# Side-chain replacements in an antibody Fv against ferrous iron transport protein A

Target, ferrous iron transport protein A from Bacillota: MELTALPIGESAIITGLKAKGSTRRRLLDLGMIPTTTVEAVRKSPAGDPVAYEVRGTIIALRSEESRLISVRQ

Starting antibody Fv: VH: EVQLVQSGAEVKKPGESLKISCKGSGYTFIEELVAWVRQMPGKGLEWMGMILPLIGATRYSPSFQGQVTISADKSITTAYLQWSSLKASDTAMYYCARDDGEDGPWLDYWGQGTLVTVSS VL: DIVMTQTPLSSPVTLGQPASISCRSSQSLQDTEGNNYLSWLQQRPGQPPRLLIYKGSNRFSGVPDRFSGSGAGTDFTLKISRVEAEDVGVYYCMQTIQIPQTFGGGTKVEIK

Predicted complex (target, then binder):
């Protein structure tokens, strides 16, 4: 599934990135690495971006970014 | 064409250090995971661990954590498997393999293997 | 760790006849969307392993269509519809749902 679909308070394992080019490199640099656990922590007041915890760090991602990250539960 | 080319066979004595290499070509090396797999003589396959070369992030099988070091040099598109002190039980064939980071396939291309022999 | 059990240990087959290899996992390899994280590898004599099948049934690039994967959850099968001489080797199943990735013990396919 896409990371965007992960409900707040739930965790998933990253299985891959659909992102290409500079977006892909940025997401990998932020620690969105296959095999890594990610948790959806909270939504912003406007509902986007969403804060995710990955590798001990909080990363804010917009839906345009999070839909490019494949996860499994 | 995706290729993984490993360093040549090694004959070592117990207690010696060793670093073997896996050079990737034909793809964006730093953005794909490299895994190391052991095959002891006459035995099956064992996943040892992996690295994402872009940031040096590693994951190890619990059986190999603290026993080996996995590293990479992005500038020469090469991953490494390293022992600080070899044991006779380290005698095996060692493979590197690539994970395609687009939700599989996993371990899709394999190196030719590096035979490591540790004997006194 | 997920234990992978393969049967048979050895499968002697007449040329042109089918072969079937079973793999059973100690835990489900299926995610909440029904994807099965099971791969099949072939290791010909003196060669590195080669990917045949991933996600249970997807044939990897360049793999002949006589190889097919089926199954779900904890039970998986690799079939070779008509065994050829170049199919001799050891076949491994592998789970990719969790770290460490783990392999079955292997099935040796030979021509009798």
């Amino acid at each position: 599934m896409e990371l965007t679909a992960l409900p707040i308070g739930e965790s998933a394992i990253i299985t891959g990135l659909k992102a290409k080019g500079s977006t892909r490199r940025r997401l990998l640099d932020l620690g969105m690495i296959p095999t890594t656990t990610v948790e959806a922590v909270r939504k912003s007041p406007a509902g986007d971006p969403v804060a995710y915890e990955v590798r001990g760090t909080i990363i804010a991602l917009r839906s345009e970014e999070s839909r490019l990250i494949s996860v499994r539960q | 064409e995706v290729q993984l080319v490993q360093s040549g066979a090694e004959v070592k004595k117990p207690g010696e250090s060793l670093k073997i290499s896996c050079k990737g070509s034909g793809y964006t090396f730093i953005e794909e995971l490299v895994a190391w797999v052991r095959q002891m003589p006459g035995k099956g396959l064992e996943w040892m661990g992996m690295i994402l070369p872009l940031i040096g992030a590693t994951r190890y099988s619990p059986s190999f954590q603290g026993q080996v070091t996995i590293s990479a040099d992005k500038s020469i598109t090469t991953a490494y498997l390293q022992w600080s002190s070899l044991k006779a039980s380290d005698t095996a064939m060692y493979y590197c393999a690539r994970d395609d980071g687009e939700d599989g396939p996993w371990l899709d291309y394999w190196g030719q293997g590096t035979l490591v022999t540790v004997s006194s | 760790d997920i234990v992978m059990t393969q049967t048979p240990l050895s499968s002697p087959v007449t040329l042109g006849q089918p072969a079937s290899i079973s793999c059973r996992s100690s835990q489900s390899l299926q995610d909440t969307e029904g994807n099965n994280y099971l791969s099949w590898l072939q290791q010909r004599p003196g060669q590195p392993p080669r990917l045949l099948i991933y996600k249970g049934s997807n044939r990897f690039s360049g793999v002949p269509d006589r190889f097919s994967g089926s199954g779900a959850g904890t039970d998986f099968t690799l079939k070779i519809s008509r065994v050829e001489a170049e199919d001799v080797g050891v076949y491994y199943c592998m789970q990719t749902i969790q770290i460490p990735q783990t392999f079955g013990g292997g099935t040796k396919v030979e021509i009798k």

All structures and binding effects described here were computed, and none was measured. Antibody residues are marked HC (heavy chain) or LC (light chain) and numbered sequentially along each chain; unprefixed residues belong to the target.

The site included a helix bearing Arg24, Arg25 and Leu28, a stretch from Ile33 to Thr35, and strand residues Thr15, Leu17 and Arg72. In the starting model, HC Glu31 and HC Glu32 paired with the helix arginines and HC Glu102 with Lys20, while the light chain gathered around Arg72.

## HC G101Y

HC Gly101, in CDR-H3, hydrogen-bonded through its backbone to Leu17 and Arg24. Tyrosine here weakened predicted binding relative to the start. The ring lay against Gly16, Leu17, Leu28 and Pro34, but the Arg24 bond disappeared and neighbouring contacts shifted, suggesting that its bulk disturbed the fit.

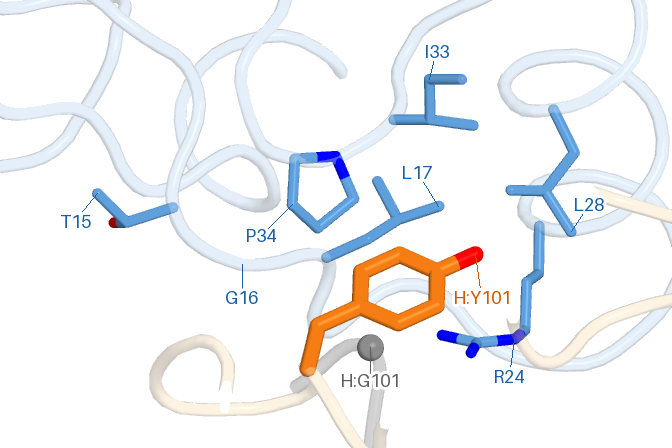
HC G101Y near Leu17, Arg24, Leu28 and Pro34, with the old side chain gray, the new one orange and target residues blue. These views use one predicted model apiece and draw its polar contacts as dashes; the text goes by what most predictions agree on, which may be fewer bonds.

## LC I97F

Phenylalanine replaced LC Ile97, a CDR-L3 residue that rested against Arg72 and hydrogen-bonded to it through the backbone. Predicted affinity increased, and this mutant became the running best. Both interactions persisted, so the gain may reflect a flat ring covering the arginine better than a branched chain.

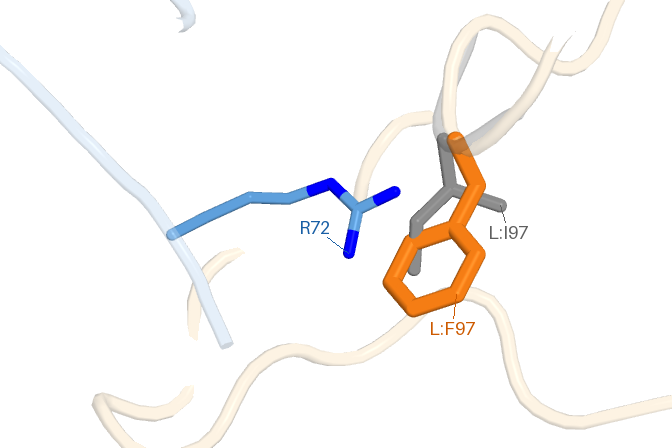
LC I97F beside target Arg72.

## HC M50H/I55L

In CDR-H2, HC Met50, touching Thr35, became histidine, and HC Ile55, touching Ile33, became leucine. The modelled interface improved, and both replacements were carried forward. Each position kept its partner, while HC Leu52 lost contact with Leu28. The contacts did not explain the gain.

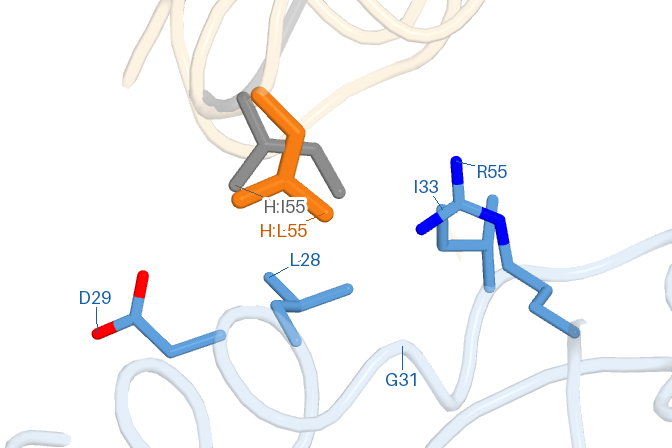
HC I55L with target Leu28, Asp29 and Ile33.

## HC G101F/D103T

Phenylalanine replaced HC Gly101, the partner of Leu17 and Arg24, and threonine replaced HC Asp103, which hydrogen-bonded to Thr15 and touched Ser70. Predicted binding was far weaker than for the running best. The ring met Arg24, Leu28 and Pro34, but the glycine's backbone bonds were gone and the threonine found no stable partner. Nonpolar contact apparently could not repay the lost hydrogen bonding.

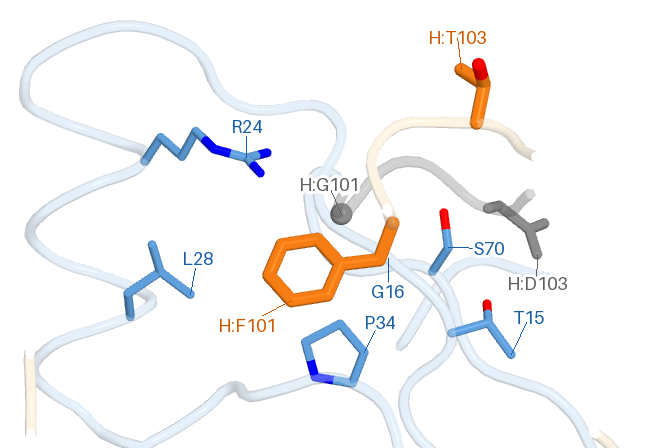
HC G101F/D103T with target Thr15, Arg24, Leu28, Pro34 and Ser70.

## HC L55R/G101W

This mutant put arginine at HC Leu55, which lay against Ile33, and tryptophan at the backbone-bonded HC Gly101. Predicted affinity decreased sharply. The complex could not be modelled reliably, leaving its contacts unknown. Crowding by the indole and charge beside a nonpolar residue were both plausible causes.

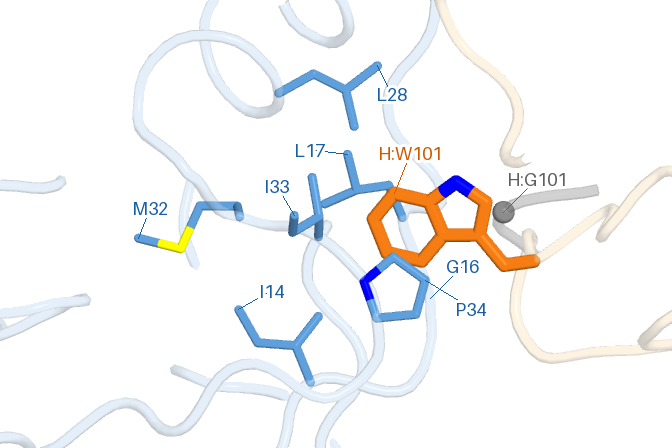
HC G101W with target Leu17, Leu28, Ile33 and Pro34.

## HC L33P / LC F97Y

HC Leu33, a CDR-H1 contact of Pro34, became proline, and LC Phe97, against Arg72, became tyrosine. The predicted effect was strongly negative. Although the tyrosine added a hydrogen bond to Arg72, the proline made no lasting contact and HC His50 parted from Thr35. Lost heavy-chain packing seemed the likelier cause, but neither replacement was tested alone.

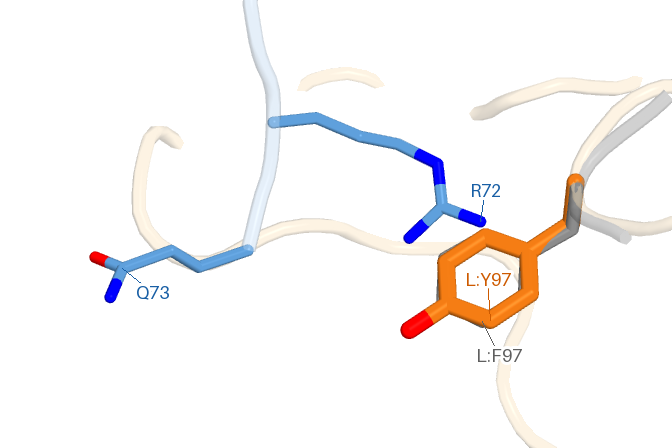
LC F97Y beside target Arg72 and Gln73.

## HC R59Y / LC F97L

Tyrosine replaced HC Arg59, which hydrogen-bonded to the backbone and side chain of Thr35, while leucine replaced LC Phe97 beside Arg72. The modelled interface deteriorated greatly. Leucine preserved the Arg72 interactions, but the tyrosine did not engage the target, and HC Gly101 lost its Arg24 bond. The missing hydrogen bonds probably contributed, as might removal of the light-chain ring.

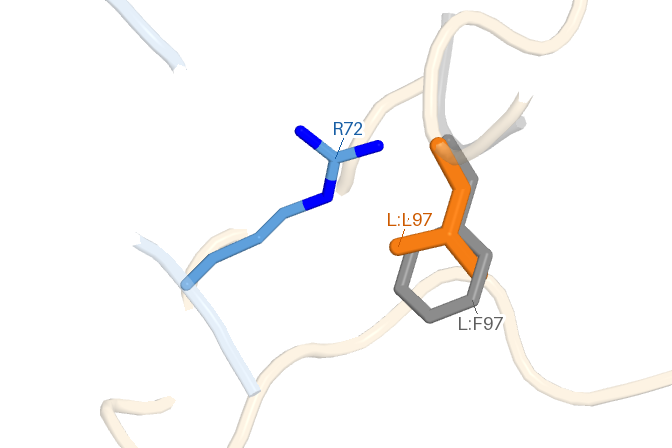
LC F97L beside target Arg72.

## HC E31D/H50M

HC Glu31, which formed salt bridges with Arg24 and Arg25 and touched Leu28, was shortened to aspartate, and HC His50, against Thr35, reverted to methionine. Predicted binding was weaker. Methionine still met Thr35, but aspartate bridged only to Arg25, and LC Thr32 lost its backbone bond to Gln73. The shorter acid probably could not span both arginines, although the reversion may also have mattered.

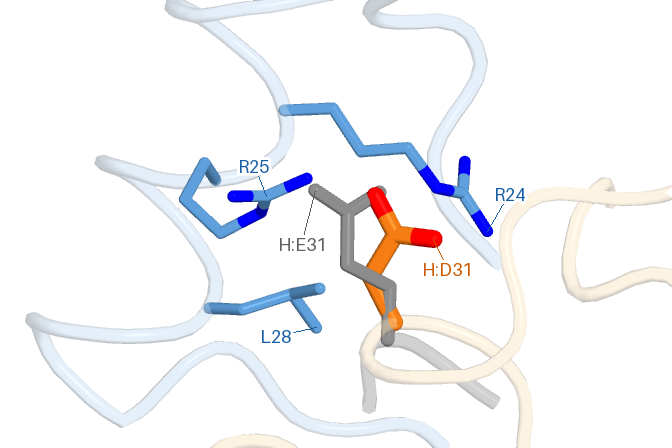
HC E31D facing target Arg24, Arg25 and Leu28.

## HC D99M/W106S

In CDR-H3, HC Asp99, which had no persistent target contact, became methionine, and HC Trp106, which only grazed Thr15, became serine. Predicted binding was stronger, and the pair joined the running best. Methionine reached Thr35, while serine had no stable partner. HC Leu33 gained Ile33 and HC Leu54 gained Asp29, although HC Arg59 lost its bond to the Thr35 side chain and HC Asp103 its hold on Thr15 and Ser70. Better packing may have outweighed these losses, but the credit could not be divided between the replacements.

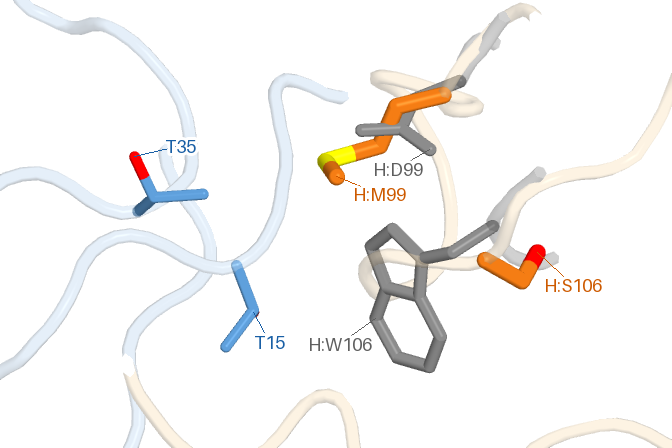
HC D99M/W106S with target Thr15 and Thr35.

## HC G101I

HC Gly101, still bonded to Leu17 and Arg24, was changed to isoleucine. Predicted affinity decreased. The side chain contacted Arg24, Leu28 and Pro34, and the Leu17 bond survived, but the Arg24 bond did not. As with the aromatic replacements, added bulk appeared to prevent the backbone arrangement that glycine allowed.

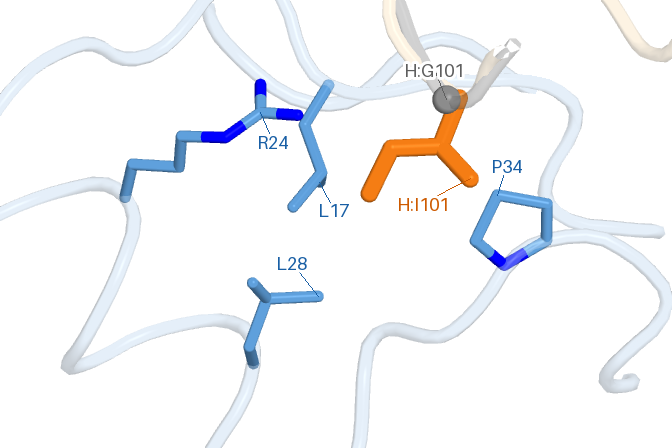
HC G101I among target Leu17, Arg24, Leu28 and Pro34.

## LC T96S/Q98E

In CDR-L3, serine replaced LC Thr96, which lacked a regular target partner, and glutamate replaced LC Gln98, which brushed Arg72. Predicted binding was essentially unchanged, and the pair was not retained. Neither position gained contact, so the new acid was probably too peripheral to pair with Arg72.

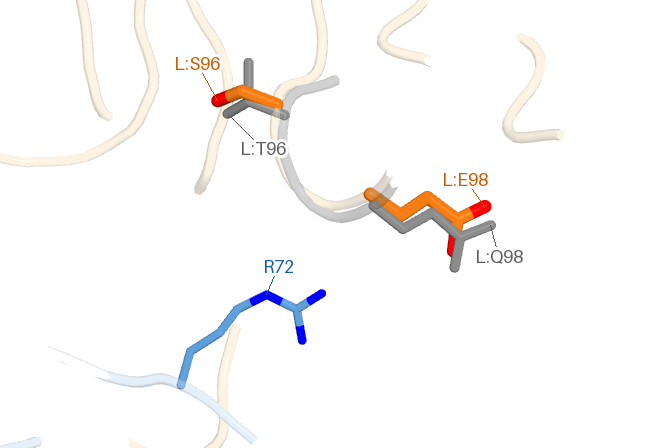
LC T96S/Q98E near target Arg72.

## HC L54R

Arginine replaced HC Leu54, which lay along the helix against Arg25, Leu28 and Asp29. The predicted effect was neutral, so leucine stayed. The arginine formed a salt bridge with Asp29 but also approached Arg25, which lost contact with HC Ile30. Attraction and repulsion may have roughly cancelled.

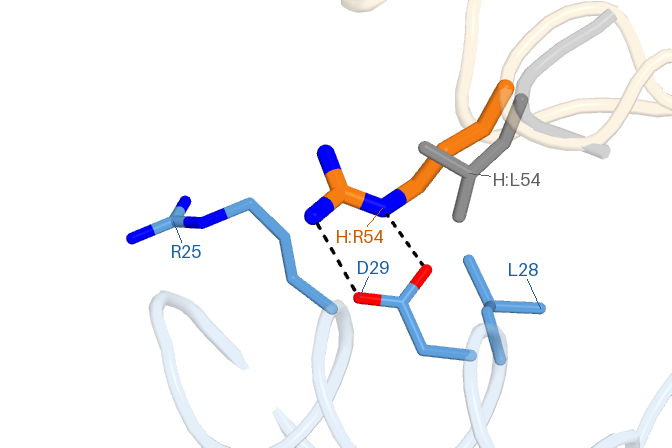
HC L54R with target Arg25, Leu28 and Asp29.

## HC L33W

HC Leu33, now touching both Ile33 and Pro34, was enlarged to tryptophan. The modelled interface deteriorated. Tryptophan kept the Ile33 contact and hydrogen-bonded to the Pro34 backbone, but HC His50 separated from Thr35 and HC Leu54 from Asp29. The large ring presumably fitted at its neighbours' expense.

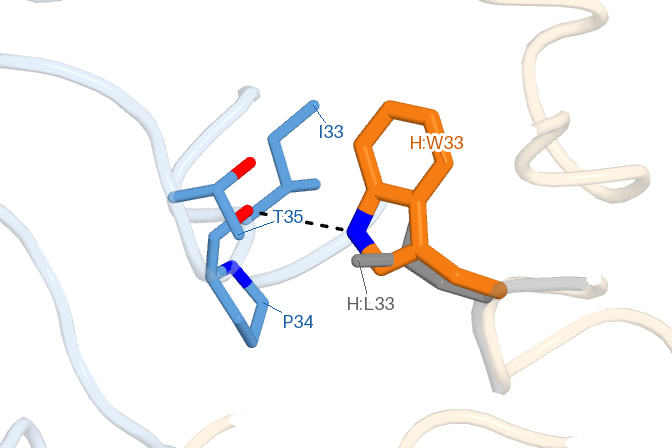
HC L33W beside target Ile33, Pro34 and Thr35.

## HC G104Q

Glutamine replaced HC Gly104, whose backbone hydrogen-bonded to that of Thr15. Predicted affinity held about level, and the running best stood. Glutamine only skimmed Thr15, but HC Glu102 gained a backbone bond to Leu17, which may have compensated.

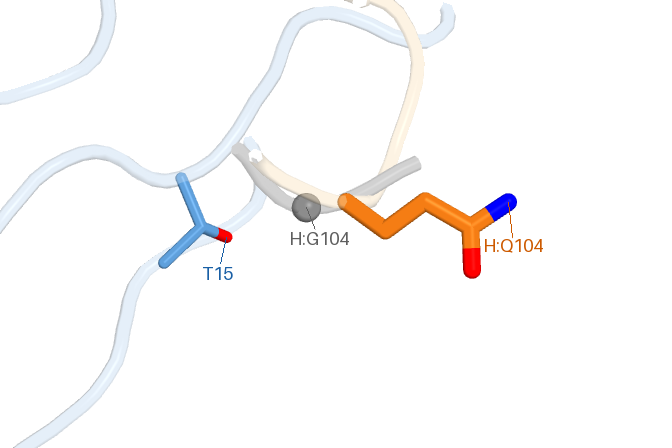
HC G104Q near target Thr15.

## HC L33F / LC Y37D

Phenylalanine replaced HC Leu33, against Ile33 and Pro34, and aspartate replaced LC Tyr37, a CDR-L1 residue contacting Thr15 and Arg72. Predicted binding was much weaker. No dependable model of the complex emerged. Loss of the tyrosine's broad surface, crowding at HC position 33, or both could have been responsible.

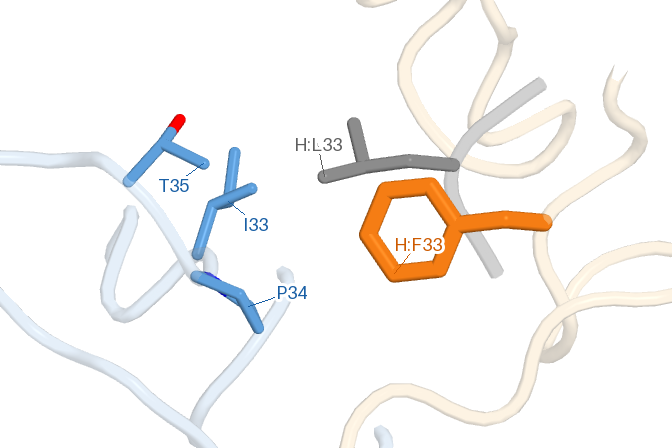
HC L33F with target Ile33, Pro34 and Thr35.

## The design carrying HC M50H/I55L/D99M/W106S and LC I97F

The best design overall, with far stronger predicted binding than the start, was: VH: EVQLVQSGAEVKKPGESLKISCKGSGYTFIEELVAWVRQMPGKGLEWMGHILPLLGATRYSPSFQGQVTISADKSITTAYLQWSSLKASDTAMYYCARMDGEDGPSLDYWGQGTLVTVSS VL: DIVMTQTPLSSPVTLGQPASISCRSSQSLQDTEGNNYLSWLQQRPGQPPRLLIYKGSNRFSGVPDRFSGSGAGTDFTLKISRVEAEDVGVYYCMQTFQIPQTFGGGTKVEIK

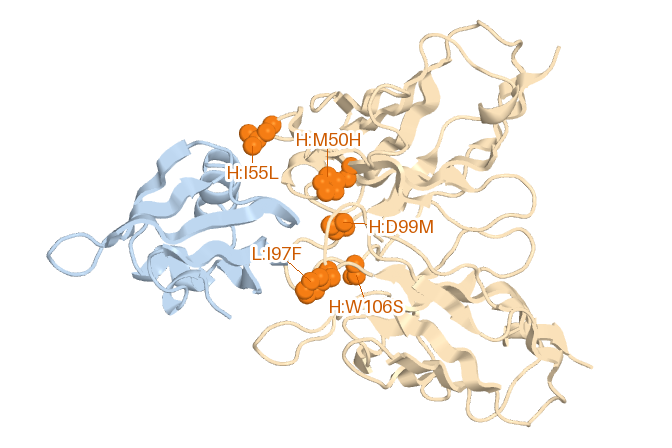
The final complex, with the target pale blue, the binder pale orange and side chains differing from the start as orange spheres.

At the target helix, the predictions favoured acids that reached Arg24 and Arg25, supplied by HC Glu31 and HC Glu32. Around Ile33, Pro34 and Thr35, they favoured moderately sized nonpolar residues (HC Leu33, HC Leu55 and HC Met99), alongside HC His50 and the hydrogen-bond donor HC Arg59, although most of this evidence came from paired replacements. Arg72 was best served by aromatic surfaces: LC Phe97, supported by a single replacement, and less certainly LC Tyr37.

The most consistent preference was for glycine at HC position 101, with its backbone bonded to Leu17 and Arg24. The predictions argued against bulk there, against large rings or proline at HC position 33, and against buying a new contact at the cost of established ones nearby.